Designing a helical binder for an Actinomycetota mRNA interferase

The site on this mRNA interferase, from an Actinomycetota bacterium, posed a problem of mixed chemistry. Exposed hydrophobic side chains lay among charged ones and beside a strand offering backbone hydrogen bonds, so a small helical binder had to cover the greasy parts without stranding the polar groups. All structures and binding effects described here were predicted from modelled interfaces, not measured.

Target sequence: MTRYGAARPARPDKVERGQIWIVDFEPVLGKEMNKERPALVLSYDILNSSGWRLATVIPFSTKRMEGNELRLEVRPPLGGLRETSFAVCDYLRTISQARLMSYLGRLPAGLISEIGERVRISLEI

Starting binder sequence: DEHELVDAIVKLVIYQMAKSGSEKGKKLAKEMKELRSSDLFKAAAKDPAKRDELIAKMEGLQDEFMQ

Predicted structure:
Amino acid sequence: MTRYGAARPARPDKVERGQIWIVDFEPVLGKEMNKERPALVLSYDILNSSGWRLATVIPFSTKRMEGNELRLEVRPPLGGLRETSFAVCDYLRTISQARLMSYLGRLPAGLISEIGERVRISLEI
Amino acid sequence: DEHELVDAIVKLVIYQMAKSGSEKGKKLAKEMKELRSSDLFKAAAKDPAKRDELIAKMEGLQDEFMQ
Repeated sequence: MTRYGAARPARPDKVERGQIWIVDFEPVLGKEMNKERPALVLSYDILNSSGWRLATVIPFSTKRMEGNELRLEVRPPLGGLRETSFAVCDYLRTISQARLMSYLGRLPAGLISEIGERVRISLEI
Repeated sequence: DEHELVDAIVKLVIYQMAKSGSEKGKKLAKEMKELRSSDLFKAAAKDPAKRDELIAKMEGLQDEFMQ
């Protein structure tokens, strides 16, 4: 059997810190039908594995925002991203795991740490 | 404690909404504060149905903030 699609990661059984998923960000009425975009699961696994079934995520955008040092560039193929993307570290969202649509891959630990640092700076914590 | 982690996350969300400076952000920050101090929030620690209800309310407020 041809292993076409073998480069696509299998959907994990558990949501874990460092995973990148396509996330369904609910559409704004009258603008876009589906606002699906990649997002990094930043929450620690004690929350991810809990009965709360929540995840705290950082979305990616393909747009660089000039003068915003809090947006970290991530280049393919890191995390399974297909386009050069920027972690929008000041736009943290806490959502139901049900909004995690498709698994893309896992971001290297160093980049997870850099994103976490930018989140802490943006929230002054 | 998982409930304490969720509480910390809700505080961060409140901060984000208030930091926006908009009237919508201030309104939603107040609503999220009320949710954080509600009997629902306390009950969600041990009751899965209350947990689901709380999560739906949190998502709704964040979705509204994004509009």

The 67-residue binder met the target mainly through helices 1 and 4, with some help from helix 3. Every replacement was made in the binder, and the starting design was the first running best.

The first mutant changed glutamate 2 to leucine, tyrosine 15 to phenylalanine, alanine 45 to glycine and methionine 66 to isoleucine. In predicted binding, this made it inferior to the running best. Binder Glu2 had rested against target Ser50, and Met66 against target Tyr91 and Arg93; the other two only grazed the target. No reliable pose emerged, although glycine and branched isoleucine may have weakened their helices.

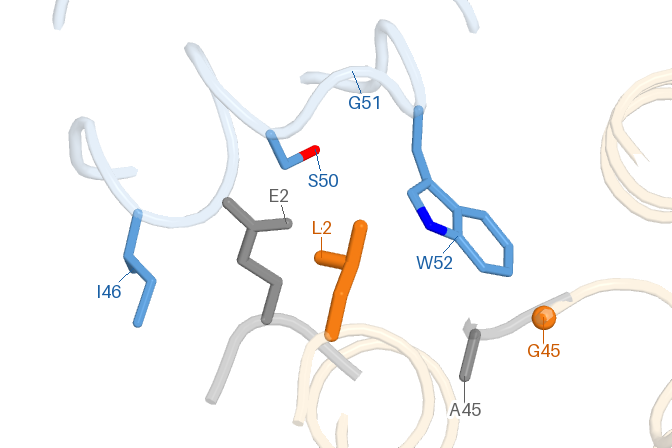
Glutamate 2 to leucine and alanine 45 to glycine near target Ser50 and Trp52, with old side chains gray, new ones orange and target residues blue. Throughout, dashed lines are the polar contacts of just the one model drawn; the text goes by what most predictions agree on, which may be fewer bonds.

It seemed that leucine 12 to glutamate with glutamine 16 to histidine left predicted affinity lower. In helix 1, Leu12 had packed against target Leu123, while Gln16 hydrogen-bonded to the backbone of target Leu92. The mutant's placement was uncertain, but a charge facing a leucine was a plausible liability.

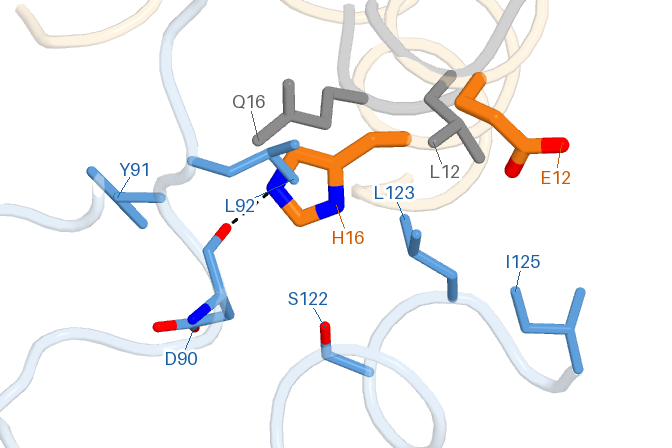
Leucine 12 to glutamate and glutamine 16 to histidine near target Leu92 and Leu123.

For the mutant combining glutamate 2 to aspartate, glutamine 16 to arginine, arginine 51 to glutamine and isoleucine 55 to leucine, modelled binding probably deteriorated. Binder Arg51 and Ile55 had both covered target Trp52, so this set altered the tryptophan's surroundings as well as the hydrogen bond donor at position 16. Without a trustworthy pose, the cause stayed open.

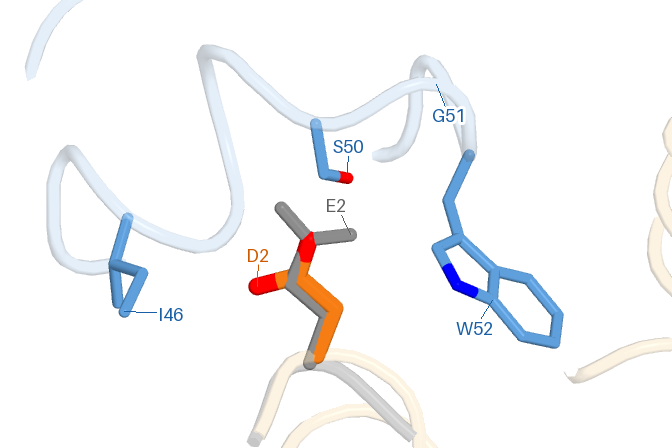
Glutamate 2 to aspartate near target Ser50 and Trp52, overlaid on the earlier design's pose.

Relative to the running best, glutamate 59 to methionine was predicted to bind about the same. This helix 4 residue gave up a salt bridge with target Arg99 and a hydrogen bond to the Ser96 backbone, and instead lay against target Ile95 and Arg99. Nonpolar contact apparently compensated.

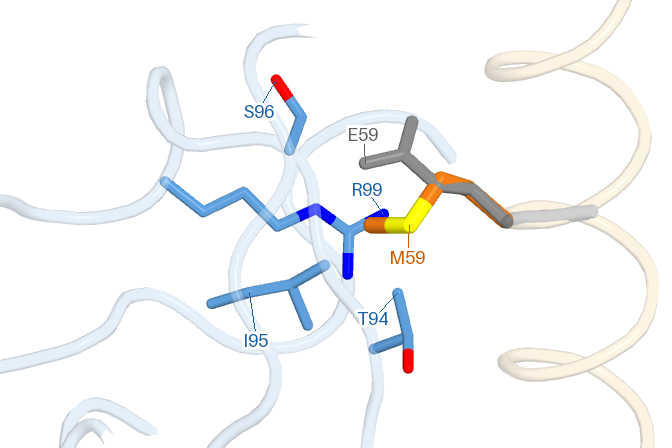
Glutamate 59 to methionine beside target Ile95, Ser96 and Arg99.

In modelled binding, glutamate 2 to methionine left the binder on par with the running best. The new side chain reached beyond target Ser50 to Leu47 and Trp52. Elsewhere, binder Gln62 met target Arg93, and binder Asp63 no longer lay near the like charge of target Glu26, yet no net benefit followed.

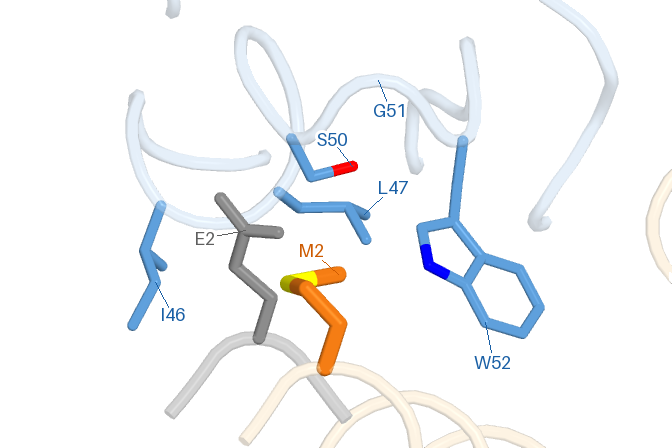
Glutamate 2 to methionine among target Leu47, Ser50 and Trp52.

Together, glutamate 2 to phenylalanine, leucine 12 to isoleucine, tyrosine 15 to valine and glutamate 59 to serine appeared to leave predicted affinity far lower. No dependable pose was found. Serine was probably too short to supply either glutamate's salt bridge or methionine's packing at target Arg99, and two more branched residues may have strained helix 1.

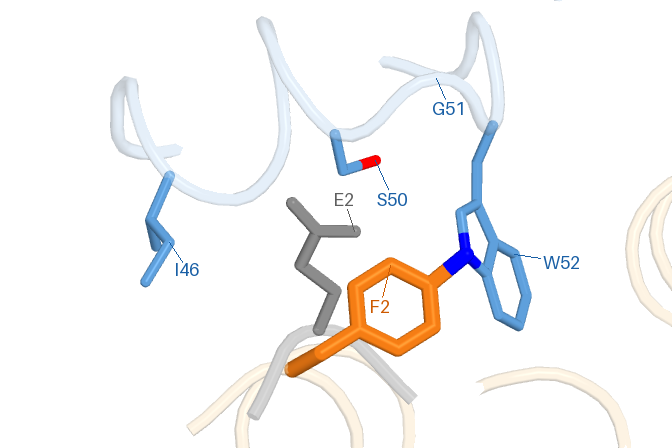
Glutamate 2 to phenylalanine near target Ile46, Ser50 and Trp52.

With alanine 44 to tryptophan, leucine 54 to isoleucine, glutamate 59 to arginine and glutamine 67 to glutamate, computed binding deteriorated sharply. Binder Ala44 and Leu54 had both touched target Trp52, where a much larger residue might not fit, and Arg59 would have faced the like charge of target Arg99. Both explanations were conjecture, since the pose was unresolved.

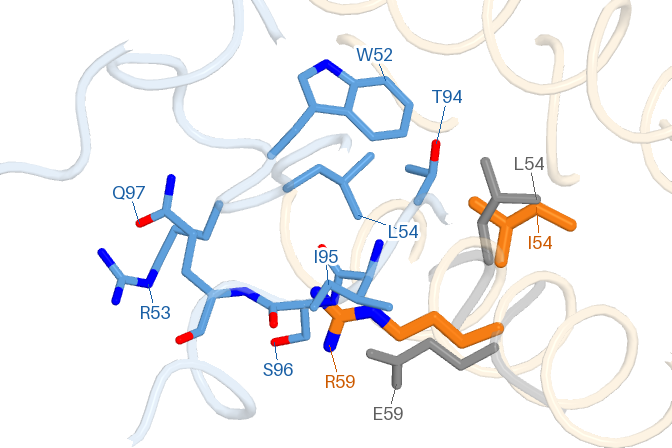
Glutamate 59 to arginine and leucine 54 to isoleucine near target Trp52 and Ser96, overlaid on the earlier design's pose.

Compared with the running best, glutamine 16 to leucine was expected to bind much the same. The hydrogen bond to the target's Leu92 backbone gave way to packing against its Leu123, seemingly an even trade. Binder Asp63 again lost its proximity to target Glu26.

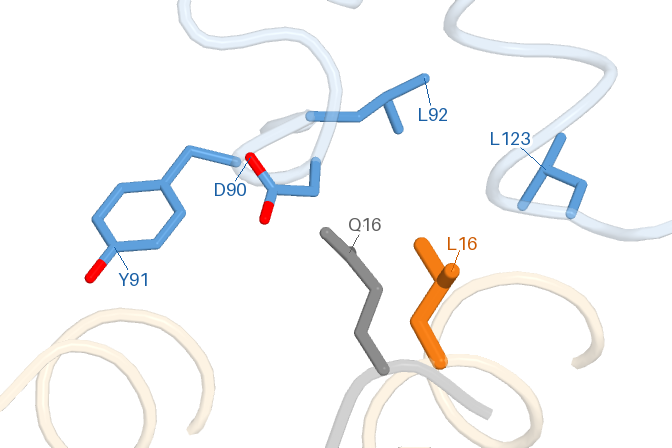
Glutamine 16 to leucine near target Leu92 and Leu123.

Valine 6 to leucine, tyrosine 15 to arginine, lysine 19 to histidine and glutamate 59 to alanine made a presumably inferior binder in the predictions. Binder Val6 had touched target Trp52, Lys19 had hydrogen-bonded to the target's Ser122 backbone, and Glu59 had paired with target Arg99. Shortening the latter two may have cost those links, though no convincing pose showed it.

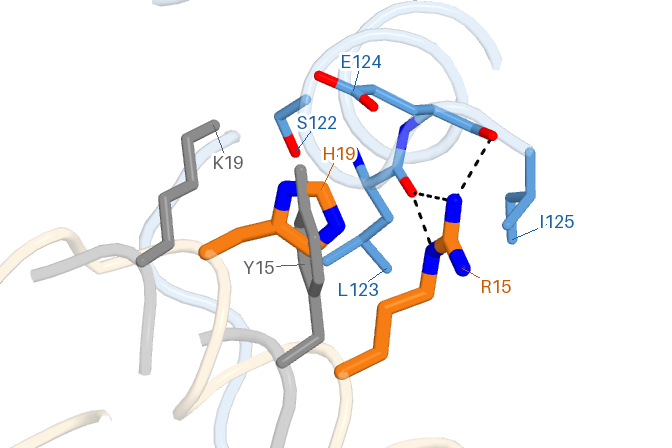
Tyrosine 15 to arginine and lysine 19 to histidine near target Ser122, Leu123 and Glu124.

Glutamate 2 to aspartate, lysine 19 to glutamate, arginine 51 to glutamate and glutamine 62 to asparagine seemed to leave computed affinity much lower. The mutant could not be placed with confidence. Its Glu19 would have sat near acidic target Glu124, and its shorter Asn62 might have missed the target's Thr94 backbone, which Gln62 had hydrogen-bonded.

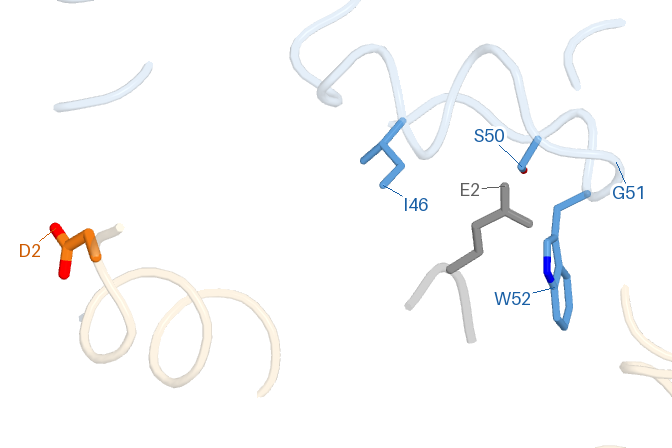
Glutamate 2 to aspartate near target Ser50 and Gly51, overlaid on the earlier design's pose.

For the mutant with valine 6 to alanine and aspartate 63 to alanine, predicted binding improved, and it became the running best. Binder Asp63 had formed salt bridges with target Arg93 and Arg99 but sat close to target Glu26; alanine simply rested on target Pro27. Ala6 still touched target Trp52. Binder Glu2 and Arg51 gained backbone hydrogen bonds with the target's Trp52 and Gly51, while binder Leu12 lost contact with target Leu123. Relief of repulsion may have helped, but it had not sufficed in earlier mutants, and neither replacement was tested alone.

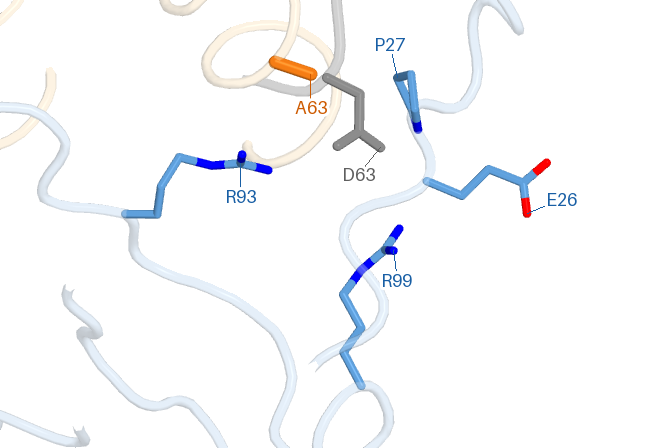
Aspartate 63 to alanine among target Glu26, Pro27, Arg93 and Arg99.

Relative to this running best, leucine 5 to isoleucine probably bound worse in the model. Either helix 1 side chain packed against target Ile46, and binder Glu2 even gained a hydrogen bond to target Trp52. The contacts did not explain the loss; isoleucine's lower helix preference was one possibility.

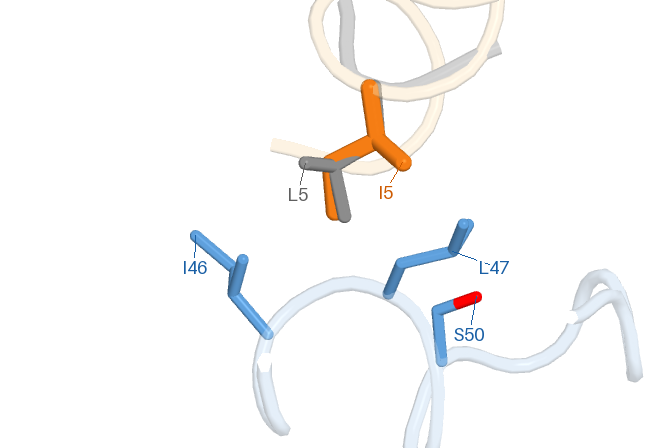
Leucine 5 to isoleucine beside target Ile46 and Leu47.

In terms of predicted binding, methionine 66 to phenylalanine made the binder far superior, and it was carried forward. The partners at this end of helix 4 remained target Tyr91 and Arg93, but a flat, rigid ring presumably suited their aromatic and guanidinium groups better than a flexible chain. Binder Phe41 also came onto target Trp52, while binder Lys19 lost a salt bridge with target Glu124.

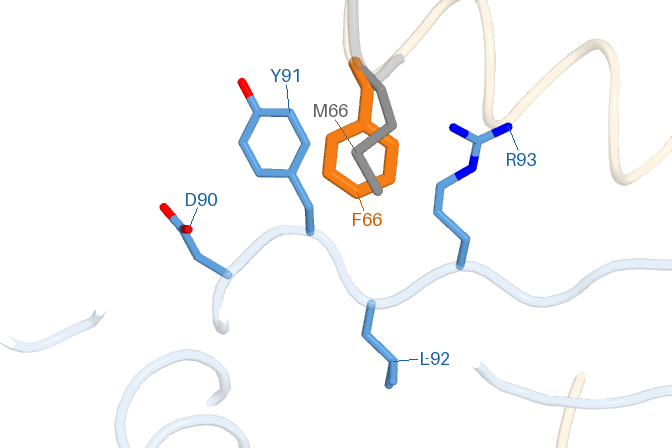
Methionine 66 to phenylalanine against target Tyr91 and Arg93.

It seemed that methionine 58 to leucine with alanine 63 to tyrosine left modelled affinity where it was, and neither was kept. Binder Tyr63 made fuller contact with target Pro27, whereas Leu58 only brushed target Thr94, which methionine had packed against. The salt bridge from binder Lys19 returned, but Phe41 and Gln62 lost packing on target Trp52 and Thr94, respectively. Gains and losses may have cancelled.

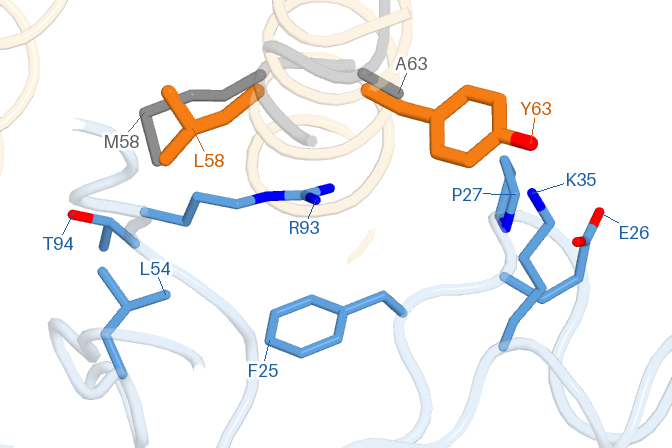
Alanine 63 to tyrosine and methionine 58 to leucine near target Pro27 and Thr94.

For the mutant with alanine 6 to valine, valine 13 to isoleucine, lysine 19 to glutamine and leucine 54 to phenylalanine, computed binding improved, making it the running best. The restored Val6 reached target Leu54 as well as Trp52, and binder Phe54 put a ring against that tryptophan. Gln19 hydrogen-bonded to target Glu124, where lysine had bonded to the Ser122 backbone, and Ile13 still only skimmed target Thr94. Binder His3 gained contact with target Trp52 while Glu2 lost its backbone bond there, among other shifts. No single replacement could be credited.

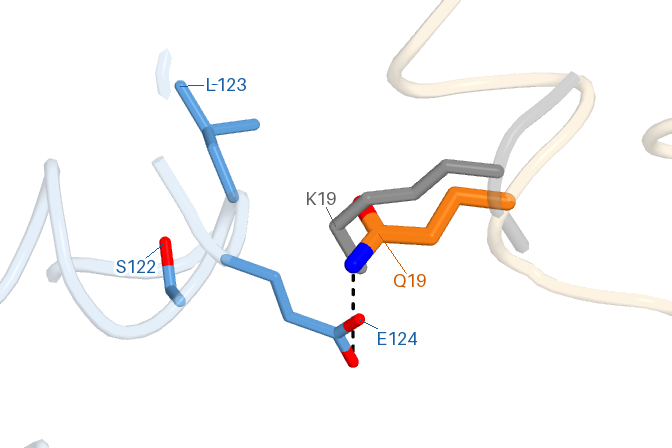
Lysine 19 to glutamine beside target Ser122, Leu123 and Glu124.

Against the running best, glutamate 2 to valine with arginine 51 to tyrosine was predicted to bind far worse. Binder Val2 touched target Ser50 and Trp52 but lacked glutamate's hydrogen bond to the Gly51 backbone. Tyr51 packed on target Trp52 and bonded to its backbone, while binder Ile55 lost contact with it. The tryptophan's fit may have been disturbed, though the contacts hardly explained so large a drop.

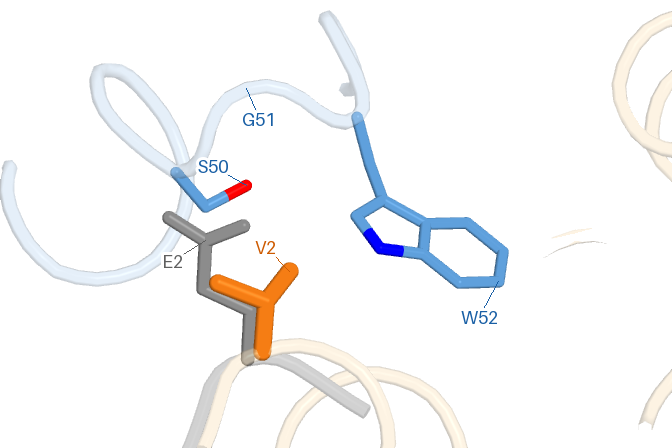
Glutamate 2 to valine beside target Ser50, Gly51 and Trp52.

The best design overall carried Ile13, Gln19, Phe54, Ala63 and Phe66 as its differences from the start. It had a confidently modelled interface and was predicted to bind far better than the starting design.

Final binder sequence: DEHELVDAIVKLIIYQMAQSGSEKGKKLAKEMKELRSSDLFKAAAKDPAKRDEFIAKMEGLQAEFFQ

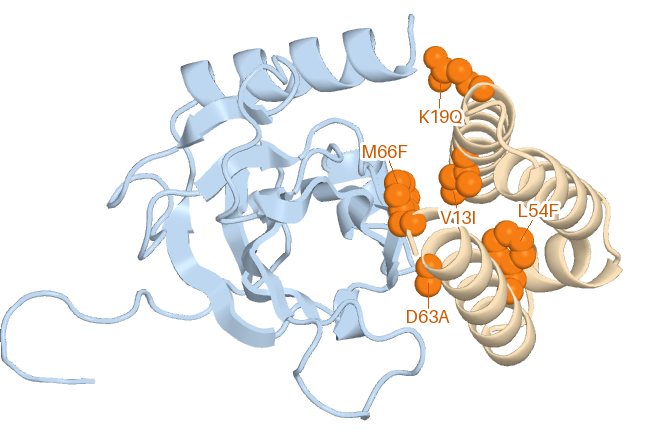
The final complex, with the target pale blue, the binder pale orange and side chains that differ from the start as orange spheres.

The predictions favored a binder that surrounded target Trp52 with His3, Val6, Phe41, Ala44, Arg51, Phe54 and Ile55, and that laid phenylalanine 66 against target Tyr91 and Arg93, the clearest single gain. Along helix 1, they preferred leucine to isoleucine at position 5, facing target Ile46, and the best design kept nonpolar Ile9 and Leu12 against target Leu47 and Leu123. Binder Gln16, Glu59 and Gln62 hydrogen-bonded to the target backbone, although leucine at 16 and methionine at 59 served about equally well. Uncharged residues appeared to suit binder position 63, near target Pro27, and position 19, near target Glu124.

The likely things to avoid, inferred only from combined replacements, were acidic residues at binder positions 12 and 19, a short or positive side chain at 59, great bulk at 44, and the loss of Arg51. Extra contacts alone did not reliably improve predicted binding.